The target is a bacterial transporter, or possibly one domain of it: MSYLVATVKQIESCENLHIVAFDYRGQTLRMMSLDLADAIAIGTKVKLTIKPSHIALAKNFEGELSCSNQLQTTIVSITNGELLSAIKLDFLGTLLESIVTLSSSQRMDLRVGEEIVALIKASELSIDEVIND

The starting binder is a nanobody, numbered sequentially along its chain: QVQLVESGGALVQPGGSLRLSCAASGFTVSKQDMRWYRQAPGKEREWVAGMLSDRGYTSYEDSVKGRFTISRDDARNTVYLQMNSLKPEDTAVYYCNVDIFRSYWGQGTQVTVSS

Structure prediction before any mutation:
Amino acid sequence: MSYLVATVKQIESCENLHIVAFDYRGQTLRMMSLDLADAIAIGTKVKLTIKPSHIALAKNFEGELSCSNQLQTTIVSITNGELLSAIKLDFLGTLLESIVTLSSSQRMDLRVGEEIVALIKASELSIDEVIND
Amino acid sequence: QVQLVESGGALVQPGGSLRLSCAASGFTVSKQDMRWYRQAPGKEREWVAGMLSDRGYTSYEDSVKGRFTISRDDARNTVYLQMNSLKPEDTAVYYCNVDIFRSYWGQGTQVTVSS
């Protein structure tokens, strides 16, 4: 699991659907939630979490993508297994992990030190806990 | 083409103030998350302050909160960093940053705080 500590900056609601915007070091992050705890308000500090298999990677791309979270990262390490590749990413001083198929990693010619965009849908980002104090 | 040009760095005494400017071209600053970084000699570059595109919400690294203020002039397409109560540990090259499917940086502007 990858996690980030971020601050709630905006909440938009329609019935039980909430689109929450966070700040992490000058980067907007967006989360879609169908049940937002009452404790979550503007200014709340939270631990955000995402599964490594839900982080897609884009390299040398120009255009538009529907993923709300497009995070500029640098590849720190690549660990290859028989079927999977684990890619560790530096995102604004925090480590994230993306797990892709080995064939995708090889096709993209991923290399340590490269800049790469991490893609996360708003529906795949979630709050693990509220950070009090 | 995306360009960022920082200016306003100077030598100042502790307790002094400076205002840094980041003139942007090739994109609209109000439509992007904008950030200031700094790099002290022998250290890695560190995030200092950010301003989100939507509604201009701001955030700061803990050591500069209350002393530094990021702001934006949309008409001039320029981002600012007002630095007050400067300390020797604020000595660094300051960089403006935007990410539009790749990272763009300015050349940096040197801030030196020395008595």

All complexes described here are computed models, and the binding outcomes are predictions drawn from them, not measurements.

## Round 1: position 101

The substitution p.Phe101Arg replaces a CDR3 ring that rests against target Phe61, Leu65 and Gln70. Under p.Phe101Arg, predicted binding to the target is better, and the variant becomes the incumbent. The arginine hydrogen-bonds to the backbone of target Phe61 and Gly63 and lies against Glu62. This loop may suit a long hydrogen-bond donor better than a nonpolar ring.

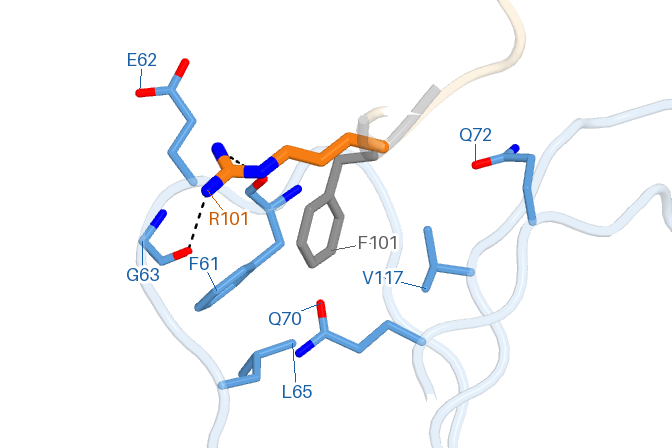
The p.Phe101Arg site beside target Phe61, Glu62 and Gly63, with the old side chain gray, the new one orange and target residues blue. The close-ups each come from a single predicted structure, whose polar contacts are dashed; the description keeps to bonds found in a majority of the models.

## Round 2: position 57

In CDR2, p.Tyr57Trp enlarges a residue that leans on target Lys9 and hydrogen-bonds to its backbone. If it is applied, binding is predicted to go down sharply, so the incumbent stays. No reliable bound arrangement emerges. The larger ring may not fit with the rest of CDR2 as it stands.

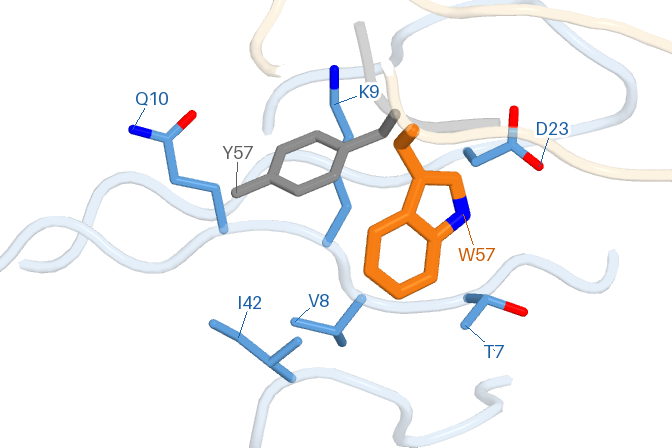
The p.Tyr57Trp site near target Thr7, Lys9, Asp23 and Ile42.

## Round 3: positions 101 and 102

This round pairs p.Arg101Ser with p.Arg102Tyr. Binder Arg101 engages the target loop from Phe61 to Gly63, while the backbone of binder Arg102 hydrogen-bonds to target Gln72. The predicted outcome for engagement of the target is a large loss, and the pair is dropped. The binder cannot be placed with confidence. Serine is probably too short to reach the loop, though either change could be responsible.

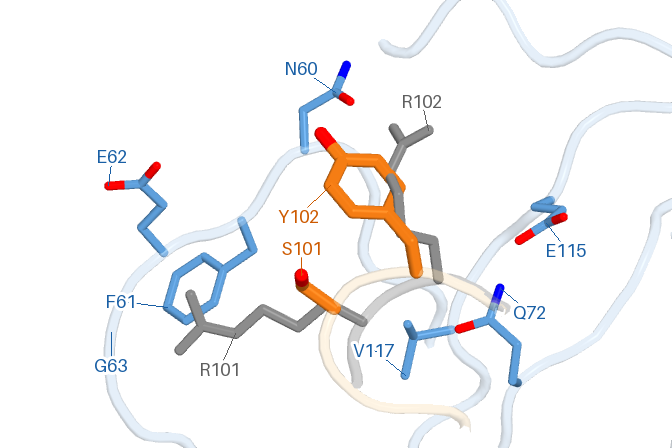
Substitutions p.Arg101Ser and p.Arg102Tyr, laid onto the incumbent's pose near target Phe61, Gly63 and Gln72.

## Round 4: positions 58 and 102

Here p.Thr58Ile accompanies p.Arg102Gly. Binder Thr58 only grazes target Lys9, and binder Arg102 has its backbone bond to target Gln72. Under these substitutions, the interface is expected to become much weaker, and neither is kept. The modelled complex is too uncertain to read. Glycine could loosen CDR3, but its effect is not isolated.

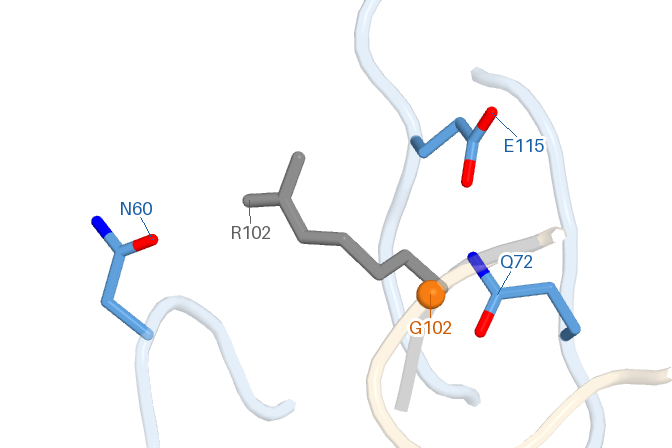
Substitution p.Arg102Gly, overlaid on the incumbent's pose near target Asn60, Gln72 and Glu115.

## Round 5: position 55

The substitution p.Arg55Glu reverses the charge of a CDR2 residue in marginal contact with target Gln10. Predicted affinity for the target: much worsened. The incumbent stands, as the variant finds no convincing placement. So faint an original contact does not explain the loss.

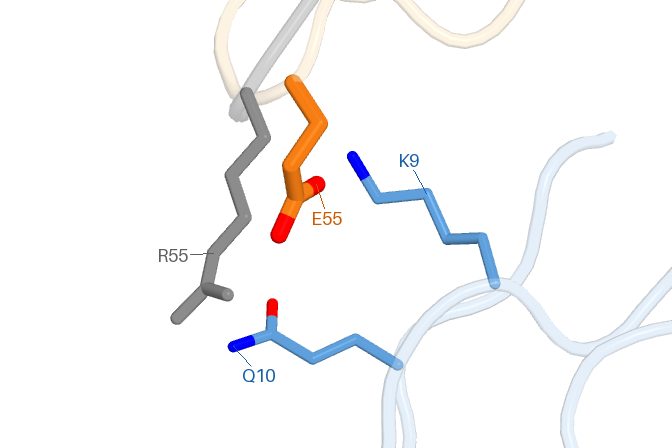
The p.Arg55Glu site beside target Lys9 and Gln10.

## Round 6: position 35

In CDR1, p.Arg35Lys shortens a side chain that lies against target Gly26 and hydrogen-bonds to its backbone. The model says this greatly weakens the interface, and the incumbent is retained. There are no dependable new contacts to inspect. In this setting, lysine may be unable to reproduce arginine's reach to the backbone.

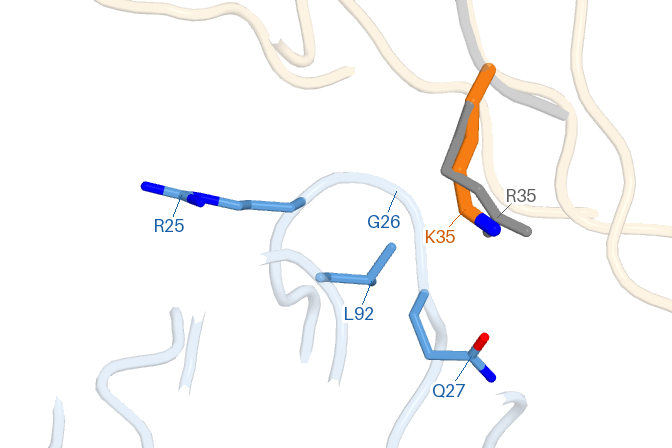
Substitution p.Arg35Lys, placed on the incumbent's pose near target Arg25, Gly26 and Gln27.

## Round 7: positions 33 and 55

This round combines p.Asp33Asn and p.Arg55Lys. Binder Asp33 sits against target Gly26 and Gln27 and hydrogen-bonds to the side chain and backbone of Thr28; binder Arg55 skims target Gln10. Under the pair, predicted binding is far worse, and it is discarded without a credible complex. Asparagine swaps an acceptor oxygen for a donor group, which might upset the bonds to target Thr28, although the lysine may also contribute.

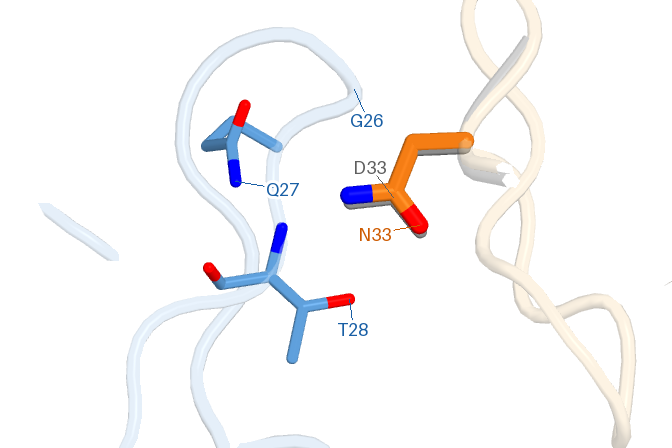
Substitution p.Asp33Asn, laid onto the incumbent's pose beside target Gly26, Gln27 and Thr28.

## Round 8: positions 33, 52, 58 and 102

The substitutions are p.Asp33Ser, p.Leu52Met, p.Thr58Asn and p.Arg102Ser. Binder Leu52 covers target Asp23, Gly26 and Gln27, while the residues at 33, 58 and 102 meet target Thr28, Lys9 and Gln72 as before. If all four are applied, binding is expected to fall steeply, so none carries forward. The binder's position is unresolved. Losing the aspartate's hydrogen bonds is one plausible cause among several.

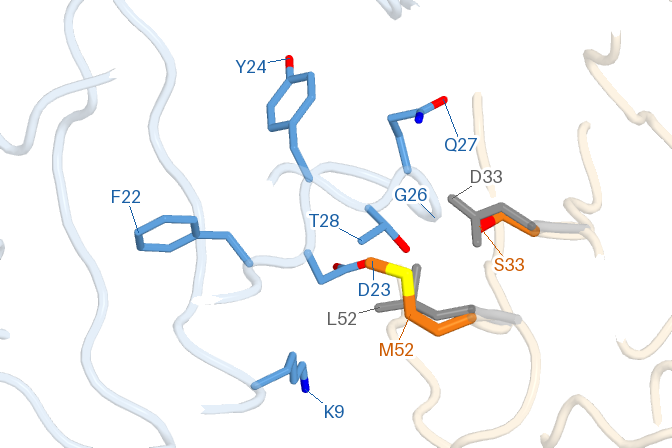
Substitutions p.Leu52Met and p.Asp33Ser, overlaid on the incumbent's pose near target Asp23, Gly26, Gln27 and Thr28.

## Round 9: positions 52, 55, 57 and 58

CDR2 receives p.Leu52Ser, p.Arg55Glu, p.Tyr57Trp and p.Thr58Pro. On the target, the outgoing leucine touches Asp23, Gly26 and Gln27, the tyrosine holds Lys9, and the arginine and threonine brush Gln10 and Lys9 respectively. The computed outcome for engagement is an improvement, and all four enter the incumbent.

Target Lys9 now has a hydrogen bond with binder Ser52 and a salt bridge with binder Glu55. The tryptophan spreads over target Thr7, Lys9, Asp23 and Ile42, while the proline makes no lasting contact. Binder Ser59 gains a bond to the target Gly26 backbone, though binder Arg35 and Arg101 give up some contacts.

Both p.Tyr57Trp and p.Arg55Glu fare badly alone, so context matters. Perhaps the smaller serine makes room, or the proline reshapes the loop, letting the group gather around the target's lysine.

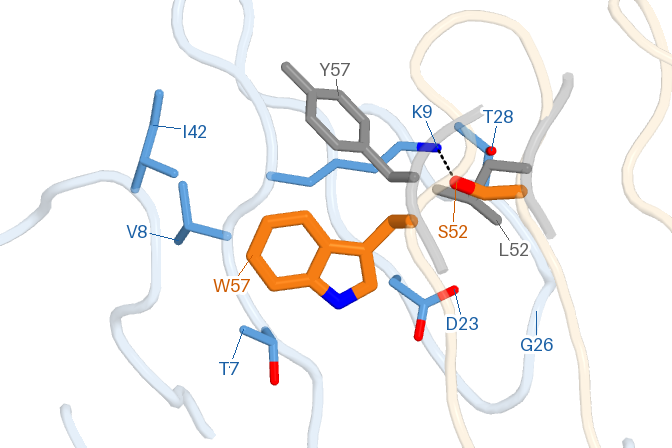
Substitutions p.Leu52Ser and p.Tyr57Trp among target Thr7, Lys9, Asp23 and Ile42.

## Round 10: position 59

The substitution p.Ser59Asn alters the CDR2 serine bonded to the backbone of target Gly26. Under it, the modelled interface becomes much weaker, and serine stays. Asparagine bonds to target Asp23 and touches Arg25 instead, while binder Arg101 loses its packing against target Phe61. The longer side chain may nudge the binder out of register.

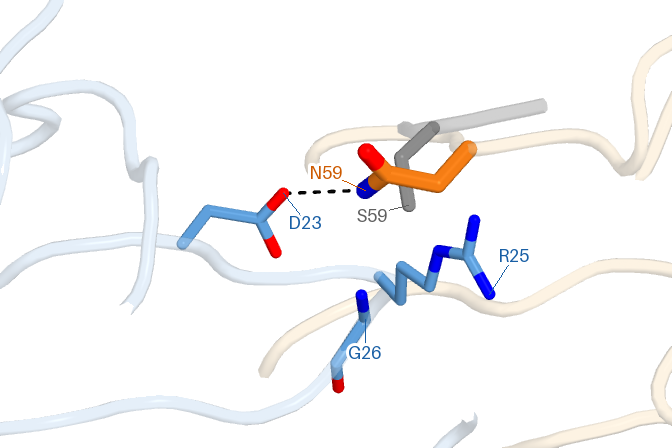
The p.Ser59Asn site beside target Asp23, Arg25 and Gly26.

## Round 11: position 35

The substitution p.Arg35Lys returns, with the arginine now only loosely touching target Arg25, Gly26, Gln27 and Leu92. Predicted affinity for the target: improved. The lysine joins the incumbent, hydrogen-bonding to target Gln27 and nestling against Gln27 and Leu92. Binder framework residue Trp47 also reaches target Leu92, although binder Arg101 slips off target Phe61. Unlike in round 6, the arginine has no backbone bond to lose, which probably explains the reversal.

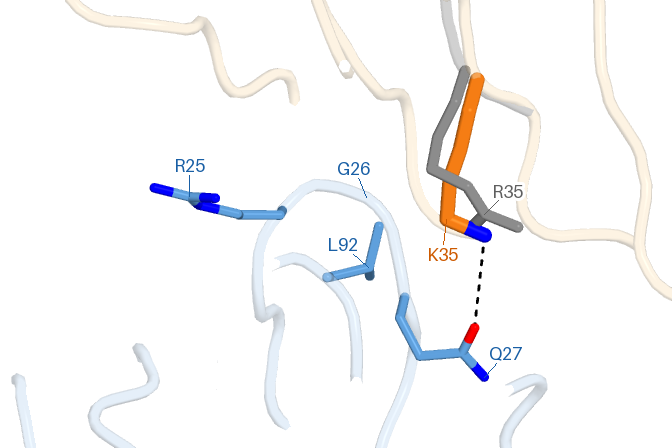
The p.Arg35Lys site beside target Gln27 and Leu92.

## Round 12: positions 53 and 103

This round joins p.Ser53Asp to p.Ser103Gly. Binder Ser53 hydrogen-bonds to target Thr28 and, through its own backbone, to target Lys9; binder Ser103 scarcely reaches target Gln72 and Glu115. The model says the pair strengthens the interface, and both are carried forward.

The aspartate keeps those bonds, adds one from its backbone to target Thr28, and forms salt bridges with target Lys9 and Arg30. The glycine merely grazes target Gln72. Binder Arg101 regains target Phe61, while binder Ser52 stops packing against target Lys9. Charge pairing is the likeliest reason for the gain, though the two changes are not separated here.

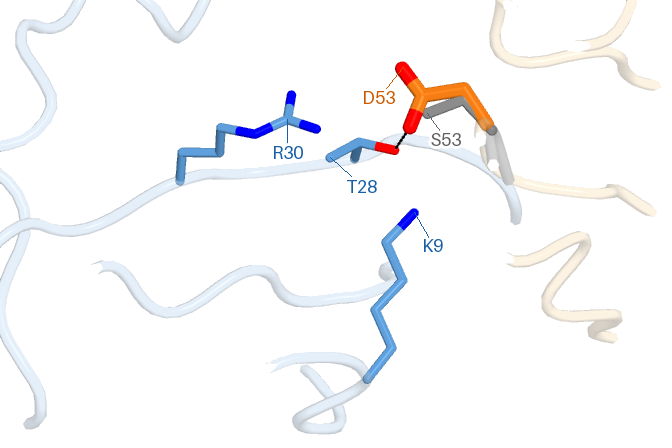
The p.Ser53Asp site with target Lys9, Thr28 and Arg30.

## Round 13: positions 35, 52, 57 and 102

The substitutions are p.Lys35Glu, p.Ser52Arg, p.Trp57Gln and p.Arg102Gln. On the target, the lysine holds Gln27 and Leu92, the serine bonds to Lys9 and Asp23, the tryptophan covers the patch around Ile42, and the arginine brushes Gln72. Under this set, predicted binding is far worse, leaving the incumbent unchanged. No trustworthy complex results. Charge reversal, crowding at position 52 and loss of the large ring could each be responsible.

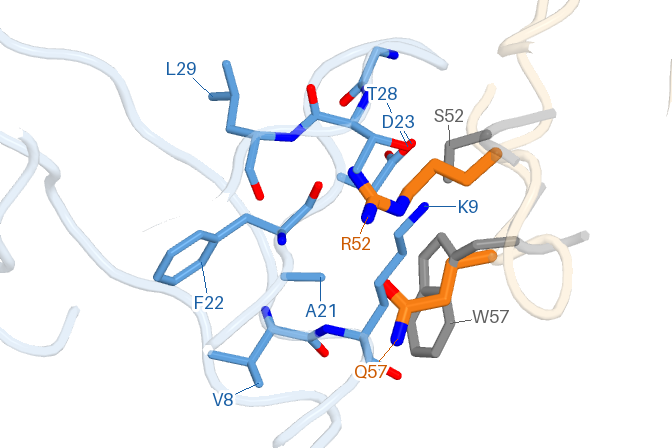
Substitutions p.Ser52Arg and p.Trp57Gln, placed on the incumbent's pose near target Lys9, Asp23 and Thr28.

## Round 14: position 99

In CDR3, p.Asp99Asn neutralizes a residue resting against target Gln72. If it is applied, binding is predicted to stay about flat, and the incumbent keeps aspartate. Asparagine retains that contact and bonds to the target Gln70 backbone, while binder Asn97 and Trp105 gain bonds to target Gln72 and Glu115 respectively. These extra hydrogen bonds may do little more than replace bonds to water.

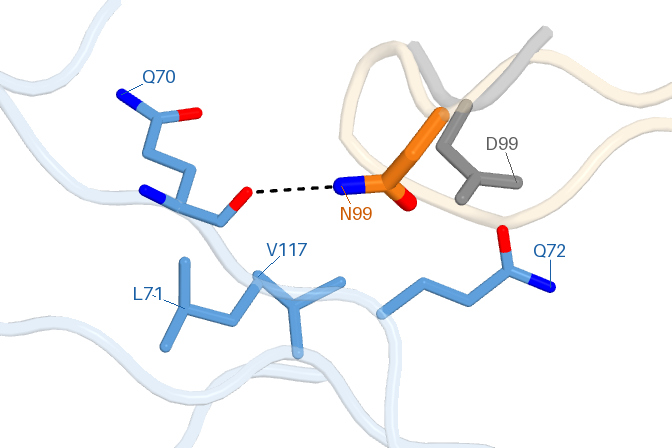
The p.Asp99Asn site beside target Gln70 and Gln72.

## Round 15: positions 50 and 101

Here p.Gly50Ser comes with p.Arg101Lys. Binder Gly50 is just within reach of target Gly26, and binder Arg101 lies against target Phe61. The predicted outcome for engagement is a heavy loss, and both are set aside. The binding geometry is left uncertain. A side chain at position 50 might crowd the target loop, or lysine might cover the ring less well than arginine's flat end.

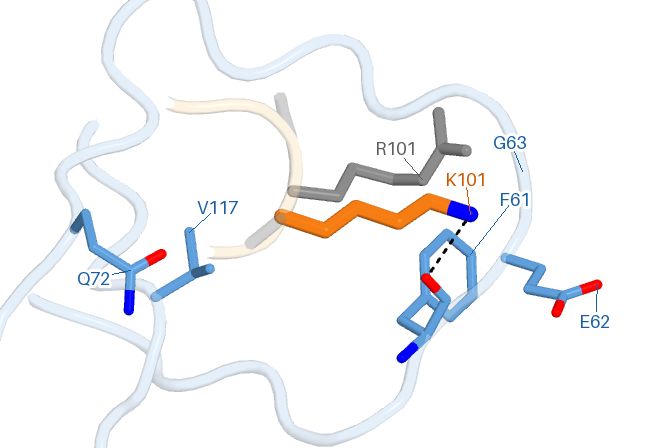
The p.Arg101Lys site near target Phe61, Glu62 and Gly63.

## Round 16: positions 33 and 52

This round applies p.Asp33Gln and p.Ser52His. Binder Asp33 hydrogen-bonds to target Gln27 and Thr28, and binder Ser52 to target Lys9 and Asp23. Under the pair, the interface is expected to become far weaker, so the incumbent remains. No well-defined complex is found. Both replacements are larger and may overfill a close-fitting polar region, but their effects cannot be told apart.

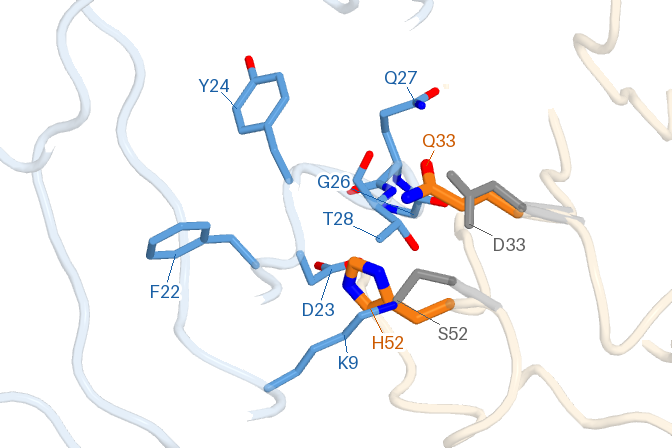
Substitutions p.Ser52His and p.Asp33Gln, laid onto the incumbent's pose near target Lys9, Asp23, Gln27 and Thr28.

## Round 17: position 53

The substitution p.Asp53Gly removes the side chain that pairs with target Lys9 and Arg30 and bonds to Thr28. Predicted affinity for the target: worsened. The aspartate is retained. Glycine hardly touches target Lys9 and Thr28, binder Ser52 trades its contacts with target Asp23 and Gly26 for packing against Lys9, and binder Arg101 leaves target Phe61. This single change supports the inference that the carboxylate helps anchor CDR2.

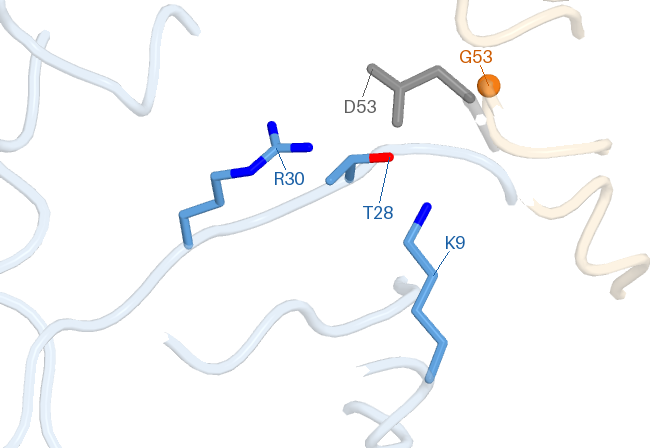
The p.Asp53Gly site with target Lys9, Thr28 and Arg30.

## The final design

The best design overall is the incumbent from round 12: QVQLVESGGALVQPGGSLRLSCAASGFTVSKQDMKWYRQAPGKEREWVAGMSDDEGWPSYEDSVKGRFTISRDDARNTVYLQMNSLKPEDTAVYYCNVDIRRGYWGQGTQVTVSS

It carries p.Arg35Lys, p.Leu52Ser, p.Ser53Asp, p.Arg55Glu, p.Tyr57Trp, p.Thr58Pro, p.Phe101Arg and p.Ser103Gly. Its predicted binding is far better than that of the starting nanobody, and its interface is modelled with confidence.

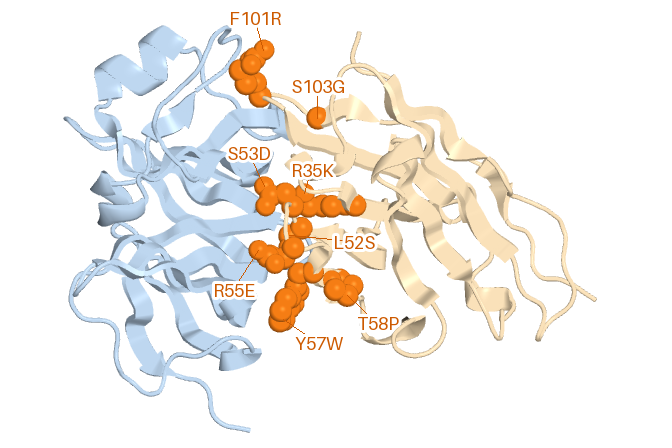
The final complex, with the target pale blue, the binder pale orange and side chains that differ from the start as orange spheres.

## What the target wants

The predictions favor a CDR2 built around target Lys9. On the binder, that means a small hydrogen-bonding residue at 52, an aspartate at 53 that also reaches target Arg30, and a broad ring at 57 over target Thr7 and Ile42. Binder Trp57 and Glu55, the latter ending up bonded to target Gln10, are favored as a group with Ser52 and Pro58, but not singly.

Along target residues 23 to 28, the models favor closely fitted polar side chains: binder Asp33, Ser59 and, once CDR2 is remodelled, Lys35. Binder Trp47 supports them against target Arg25 and Leu92. In CDR3, arginine at 101 is preferred beside target Phe61.

The predictions argue against lengthening binder Ser59 to asparagine or stripping the side chain from Asp53. Bulky replacements at binder position 52 and changes to Asp33, Gly50 or Arg102 also look risky, though that evidence comes only from combined substitutions. Extra hydrogen bonds around target Gln72 bring no clear predicted gain.